# Substitutions in a nanobody designed against an Actinoplanes anti-sigma factor antagonist

The target was an anti-sigma factor antagonist from Actinoplanes.

Target sequence: MDQTALIDVELDRGHLPAALVVRISGELDFGTTPKVLSVIEGEPPAGSSMIVDLSEVGFCDSSALGVLILVQQATETVGGRTFLAGAQRQVSSALRVTSLDQLFVMCADVDAALHEIRTA

Starting nanobody (both chains numbered sequentially): EVQLLESGGGLVQAGDSLRLSCAASGRTFSIKLTGWFRQAPGKEREFVAAIYPPIDFTYYADSVKGRFTISRDNAKNTVYLQMNSLKPEDTAIYYCAAAVGLTGGLLRSAANMDYWGQGTQVTVSS

Structure prediction before any mutation:
């Protein structure tokens, strides 16, 4: 199995006009973060928020946290908010210890994030 | 309290390099983010570069990407801005700024910064 098979990244645009869901599964680290950046290049569209579904991500290193900052910056630039959905204990702890949780809206799952966007 | 002191500014010619230093003192362990902003005469203060040491993350304004490098020496509580291939449009007062937290997802905004230095002048002649 090659390096790119260690992580899967899917875009889902079908939930709301102003929301892009990025589903990630596997380990998010230095070796796998380039795939995330490639898939989200040019995203999100103007006025759209991003929901990063981390429910299938068990591990996240400093490179992964850096990618999440880049997603937040891209989303902020177009007027949207960045939601992190379903972050597991290791990931949520890494965000909290580094204070990076302050940059994101932390949600239990994608549906919770969609609800937040819908009622904004 | 945190105090920030910039140094290293001056008059140089286009194509030259300069290195700015920002020495932090006081409650420096509370600093989460350090960055550089600049203000040319008659213009608004603009973001240049920032470093977020907890994950060694750096980022830059598009106008300086590839030419400027931000770095940190933890032992000295000092952040550096290495400025290469300087252009006349880089002429400005350069301010060091620091934040003790991250708010609202505004990493490039001056509003995120809690402490400011007095500024150091950089003048690039053609």
């Amino acid at each position: 199995m090659d390096q790119t098979a260690l992580i899967d990244v899917e875009l889902d645009r079908g939930h709301l006009p102003a929301a892009l869901v990025v589903r990630i599964s596997g380990e998010l680290d230095f070796g796998t973060t380039p795939k995330v950046l490639s898939v989200i290049e040019g995203e999100p569209p103007a006025g759209s928020s991003m929901i990063v579904d981390l429910s299938e991500v068990g591990f996240c290193d400093s490179s992964a946290l850096g990618v999440l900052i880049l997603v937040q910056q891209a989303t902020e630039t177009v007027g949207g908010r960045t939601f992190l959905a379903g972050a597991q204990r290791q990931v949520s702890s890494a965000l909290r210890v580094t204070s990076l949780d302050q940059l994101f809206v932390m949600c239990a799952d994608v549906d919770a994030a969609l609800h937040e966007i819908r009622t904004a | 309290e945190v105090q920030l002191l910039e140094s290293g500014g001056g008059l140089v010619q286009a194509g030259d390099s300069l290195r700015l230093s920002c020495a932090a003192s006081g409650r420096t362990f509370s600093i989460k983010l350090t960055g550089w902003f600049r203000q040319a005469p008659g213009k608004e203060r603009e973001f240049v570069a920032a470093i977020y040491p907890p994950i060694d993350f750096t980022y830059y304004a598009d106008s300086v990407k590839g030419r400027f490098t931000i770095s940190r020496d933890n032992a000295k509580n000092t952040v550096y801005l290495q400025m290469n291939s300087l252009k006349p449009e880089d002429t400005a007062i350069y301010y060091c700024a620091a934040a003790v937290g991250l708010t609202g997802g505004l990493l490039r905004s001056a509003a995120n910064m809690d402490y400011w230095g007095q500024g150091t002048q950089v003048t690039v002649s053609s």

All structures and binding effects were predicted by computation, and none was measured.

(1) The G101E+S109R design was predicted to bind about as well as the starting nanobody, which remained the working design. Both positions lay in CDR3. Glu101, like the glycine before it, only grazed target Gln102, and neither serine nor arginine at 109 made a lasting contact. The new charges apparently sat outside the main interface.

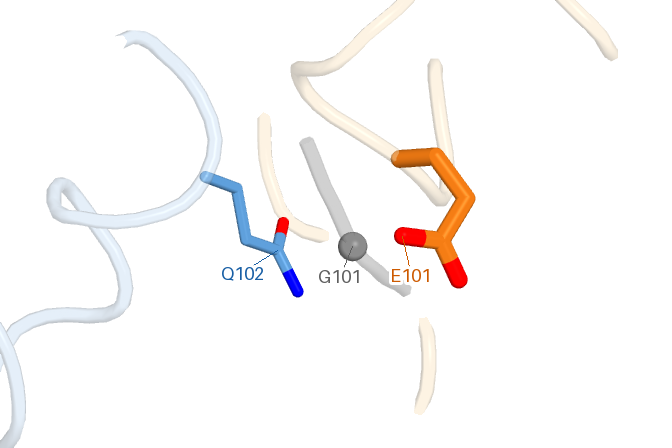
G101E near target Gln102, with the old side chain in gray, the new one in orange and the target in blue. Each close-up shows one of several predicted models, with close polar atoms joined by dashes; the discussion ignores those that don't recur across predictions.

(2) For F57Q+R108A, binding was expected to be far weaker than the working design's, and no reliable complex was obtained. Phe57 in CDR2 had rested on target Gly66, Ile69 and Leu70, whereas Arg108 in CDR3 had only brushed target Gln73. Placing a polar amide on that nonpolar helical patch was the likelier cause, although neither substitution was tested alone.

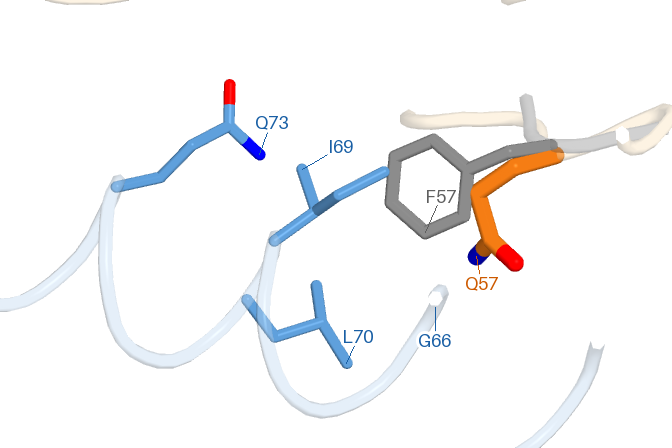
F57Q with target Gly66, Ile69, Leu70 and Gln73.

(3) Y59R+G104D impaired predicted binding. Tyr59 in CDR2 had scarcely reached target Gln73; Arg59 hydrogen-bonded to it and lay against target Leu70. In CDR3, Asp104 pressed on target Glu76, which the glycine had only skimmed, and binder Leu102 lost its backbone hydrogen bond to target Gln102. That loss, or repulsion between the neighboring carboxylates, may have outweighed the new contacts.

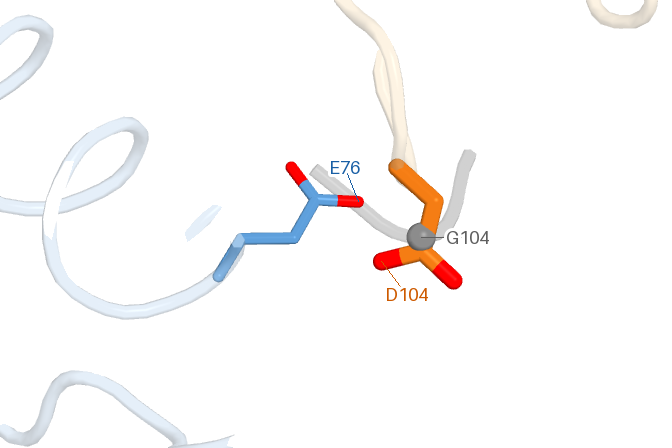
G104D beside target Glu76, with the earlier binder superimposed on the new pose.

(4) Y52I+L107V was expected to lower affinity sharply, and the binder could not be placed with confidence. Tyr52 in CDR2 had hydrogen-bonded to the backbone of target Thr98 and packed against target Leu100, while Leu107 in CDR3 had contacted target Gln73 and Leu103. Isoleucine lacks the hydroxyl and valine has less reach than leucine, so either could have contributed.

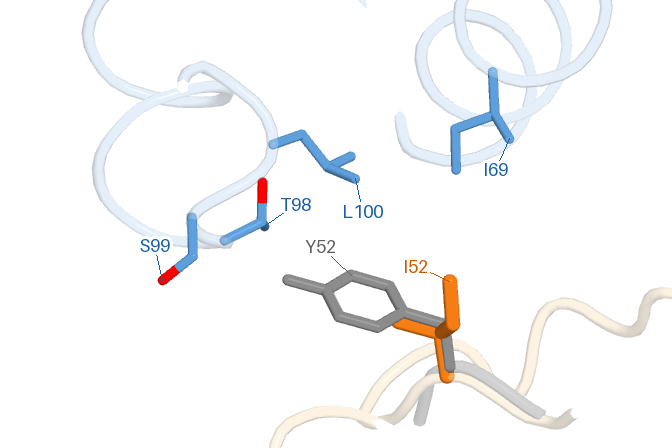
Y52I with target Ile69, Thr98, Ser99 and Leu100, the variant superimposed on the earlier pose.

(5) Following I55Q+G105R, the model showed greatly impaired binding and no dependable pose. Ile55 in CDR2 had nestled among target Ser62, Leu65, Thr98 and Leu100, and the backbone of Gly105 in CDR3 had hydrogen-bonded to target Gln72. Glutamine may have been too polar for the leucine-lined site, or arginine too bulky for the glycine's position.

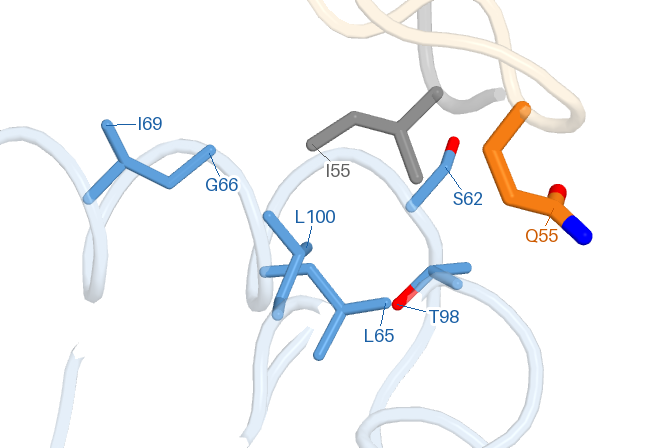
I55Q among target Ser62, Leu65, Gly66, Ile69, Thr98 and Leu100.

(6) With F57H+G101L in place, the binder was predicted to bind far worse, again without a credible complex. Binder Gly101 had been marginal to the interface and had tolerated glutamate in design 1, so position 57 was the more probable cause. Histidine is aromatic, but smaller and more polar than phenylalanine, and presumably suited target Gly66, Ile69 and Leu70 poorly.

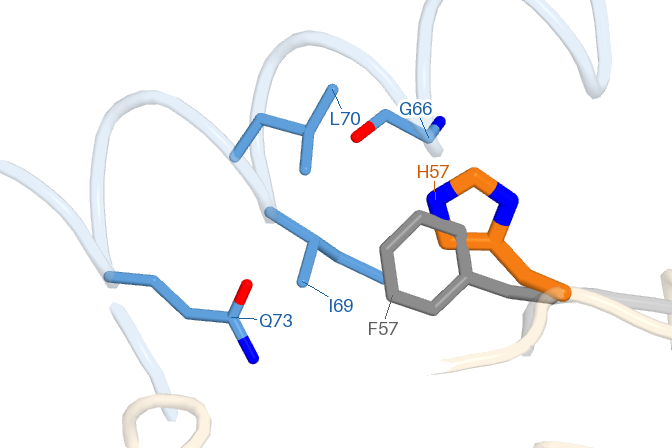
F57H with target Gly66, Ile69, Leu70 and Gln73, the variant superimposed on the earlier pose.

(7) The L102F+L107I design was predicted to bind about as well as the working design and was not adopted. In CDR3, Phe102 kept target Leu100, Leu103 and the backbone hydrogen bond to Gln102, but traded packing on Gln102 for Ser99. Ile107 lost target Leu103 and added a backbone hydrogen bond to Gln73. Contacts in the other loops also shifted, and the gains and losses seemed to cancel.

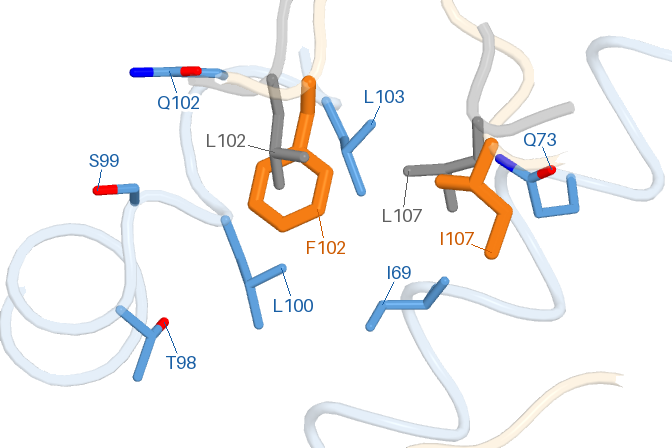
L102F+L107I with target Ile69, Gln73 and Thr98 through Leu103, excluding position 101.

(8) For R108F, binding was expected to be stronger, and this became the working design. Arginine had barely reached target Gln73, whereas phenylalanine packed against it. Binder Tyr59 also settled onto target Leu70, and the backbone of binder Leu107 hydrogen-bonded to Gln73. The flat, less flexible side chain probably helped seat CDR3 against this helix.

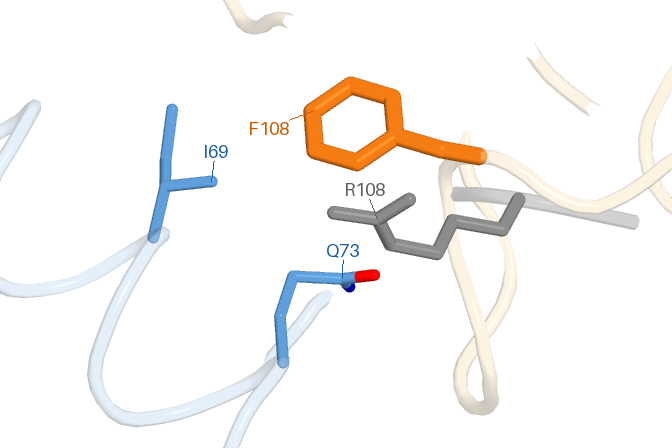
R108F with target Ile69 and Gln73.

(9) P54A+G104R enhanced predicted binding, and both substitutions were carried forward. Ala54 in CDR2 kept the proline's contact with target Thr98. Gly104 had only grazed target Gln72 and Gln102, but Arg104 extended along target Leu103, Phe104 and Val105 and hydrogen-bonded to the Phe104 backbone. Lys32 in CDR1 also packed against target Ser99. Arginine's long aliphatic stem and hydrogen-donating tip offered the readiest explanation, though its effect was not isolated.

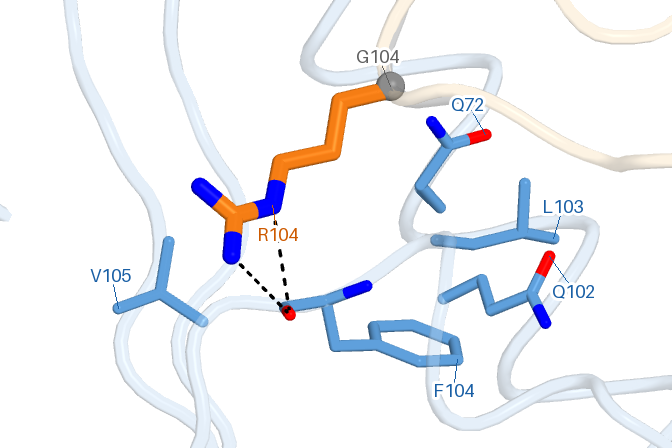
G104R with target Gln72, Gln102, Leu103, Phe104 and Val105.

(10) Y52T was expected to lower affinity greatly. Thr52 held no stable contact, forfeiting the tyrosine's hydrogen bond to the target Thr98 backbone and its packing on target Leu100. Binder Ile55 also lost target Thr98, and binder Phe108 lost a contact with target Ile69. A hydroxyl on a short side chain was apparently insufficient, which suggested, in line with design 4, that the reach of the ring mattered.

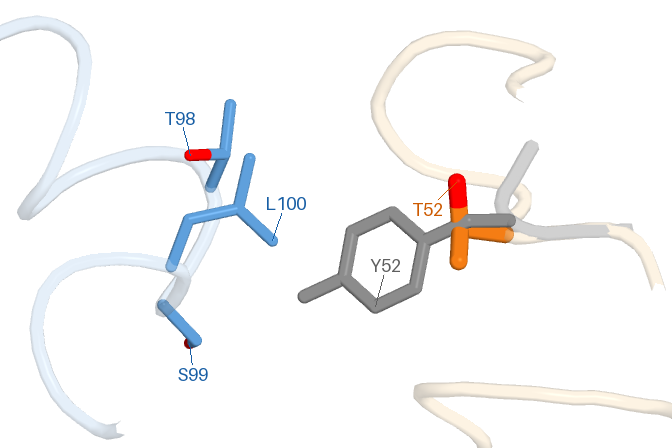
Y52T with target Thr98, Ser99 and Leu100.

(11) Following A99I+T103R, both in CDR3, the modelled complex showed improved binding, and this became the working design. Neither alanine nor isoleucine at 99 engaged the target, and Arg103, like the threonine, only skimmed target Gln102 and Leu103. Binder Leu102 gained target Ser99 but lost its backbone hydrogen bond to Gln102, and binder Phe108 lost target Ile69. These contacts did not explain the improvement.

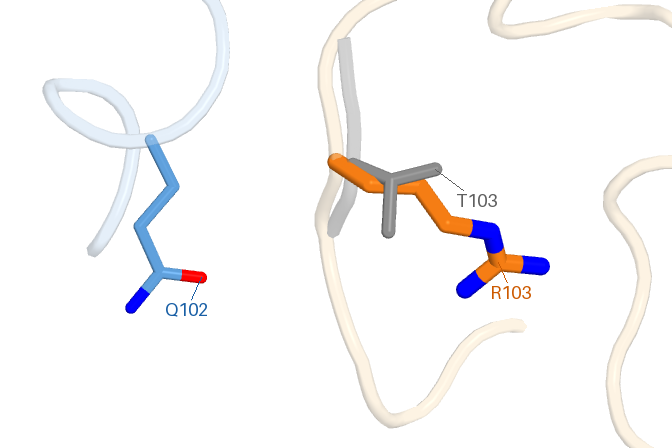
T103R near target Gln102.

(12) With I55H+L106F in place, predicted binding was far worse, and no trustworthy pose emerged. Binder Ile55 had fitted against target Ser62, Leu65, Thr98 and Leu100, and Leu106 in CDR3 had rested on target Glu76. As in design 5, a polar residue at 55 may have disrupted nonpolar packing, although the larger ring at 106 could have shared responsibility.

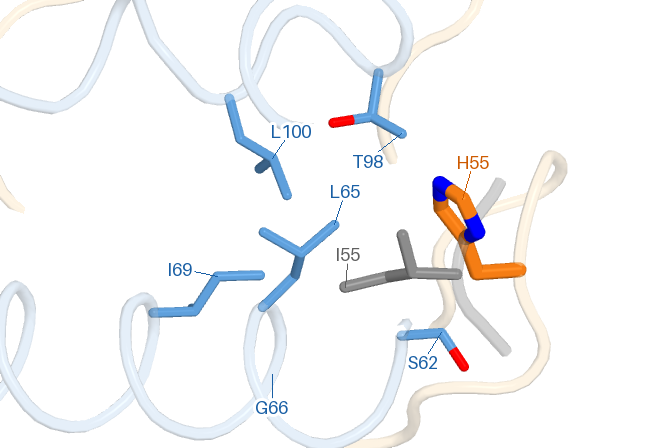
I55H among target Ser62, Leu65, Gly66, Ile69, Thr98 and Leu100, the variant superimposed on the earlier pose.

(13) The F57M+L102F design was predicted to bind far less tightly than the working design. Met57 kept no steady hold on target Gly66, Ile69 or Leu70. Phe102 lost target Gln102 but retained Ser99, Leu100 and Leu103, and it had been tolerated in the different background of design 7. This pointed to position 57, where hydrophobicity without phenylalanine's broad, rigid ring seemed inadequate.

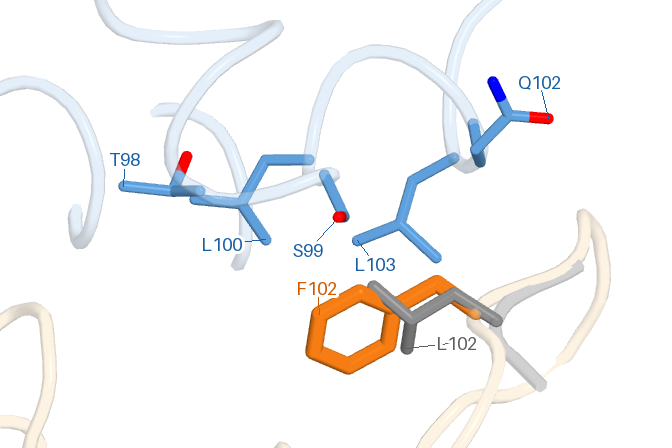
L102F with target Thr98, Ser99, Leu100, Gln102 and Leu103.

(14) For L102H, binding was expected to be weaker than the working design's. His102 still touched target Ser99, Gln102 and Leu103 but lost Leu100, which both leucine and phenylalanine had reached. The polar imidazole was probably a poorer partner for the target's leucines.

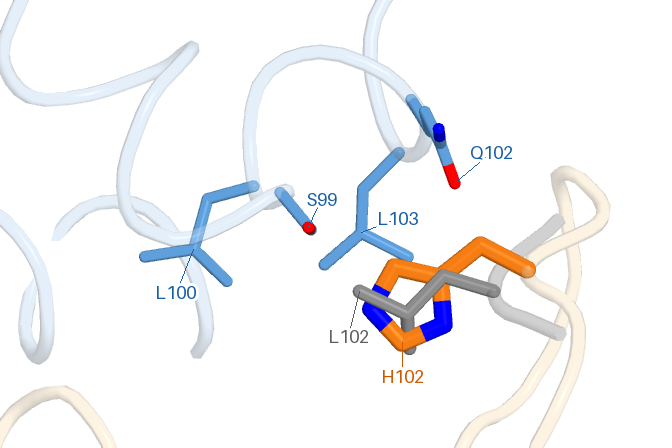
L102H with target Ser99, Leu100, Gln102 and Leu103.

(15) F108V impaired predicted binding. Val108 still packed on target Gln73 and added a backbone hydrogen bond to it, and new contacts formed at binder positions 52, 104 and 106. However, binder Tyr52 lost its hydrogen bond to target Thr98, while binder Lys32 and Leu102 stopped packing on target Ser99 and Gln102, respectively. The smaller side chain may have let the binder shift into a less favorable fit.

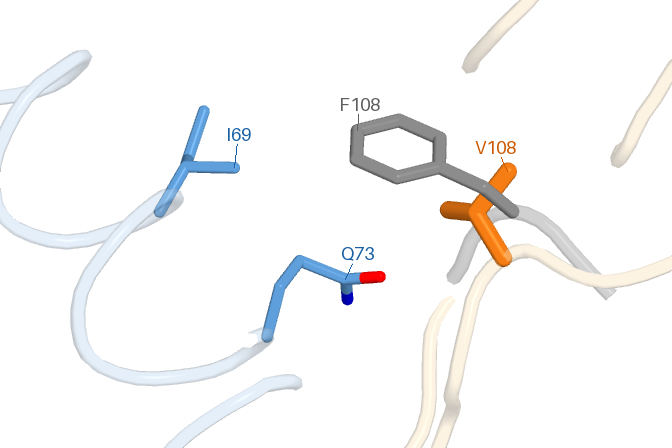
F108V with target Ile69 and Gln73.

Design 11, carrying P54A+A99I+T103R+G104R+R108F, was the best overall. It had a confidently modelled interface and was predicted to bind far better than the starting nanobody.

Final sequence: EVQLLESGGGLVQAGDSLRLSCAASGRTFSIKLTGWFRQAPGKEREFVAAIYPAIDFTYYADSVKGRFTISRDNAKNTVYLQMNSLKPEDTAIYYCAAIVGLRRGLLFSAANMDYWGQGTQVTVSS

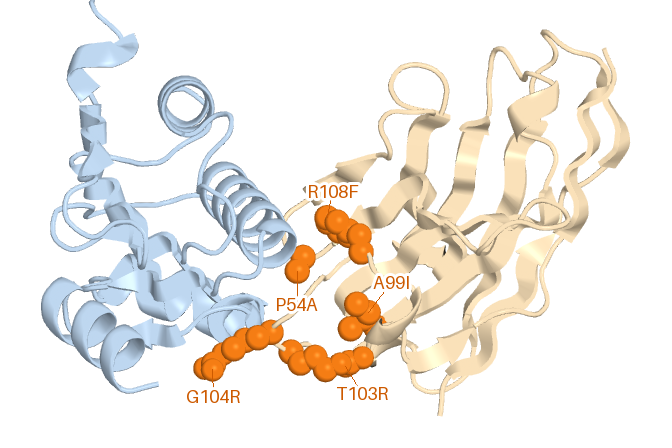
The final complex, with the target in pale blue, the binder in pale orange and the substituted side chains as orange spheres.

For this target, the predictions favored a largely nonpolar CDR2 surface: tyrosine at 52 to reach target Leu100 and the Thr98 backbone, isoleucine at 55 between target Leu65 and Leu100, and phenylalanine at 57 over target Gly66, Ile69 and Leu70. In CDR3 they favored a nonpolar residue at 102 against target Leu100 and Leu103, a long hydrogen-bond donor such as arginine at 104 to reach the target Phe104 backbone, and phenylalanine at 108 against target Gln73. Binder Lys32, Tyr59, Gly105, Leu106 and Leu107 supplied supporting contacts.

The predictions argued against short side chains at 52 and 108 and histidine at 102. Less directly, because the substitutions came in pairs, they also disfavored polar residues at 55, glutamine, histidine or methionine at 57, and an acidic residue at 104 beside target Glu76.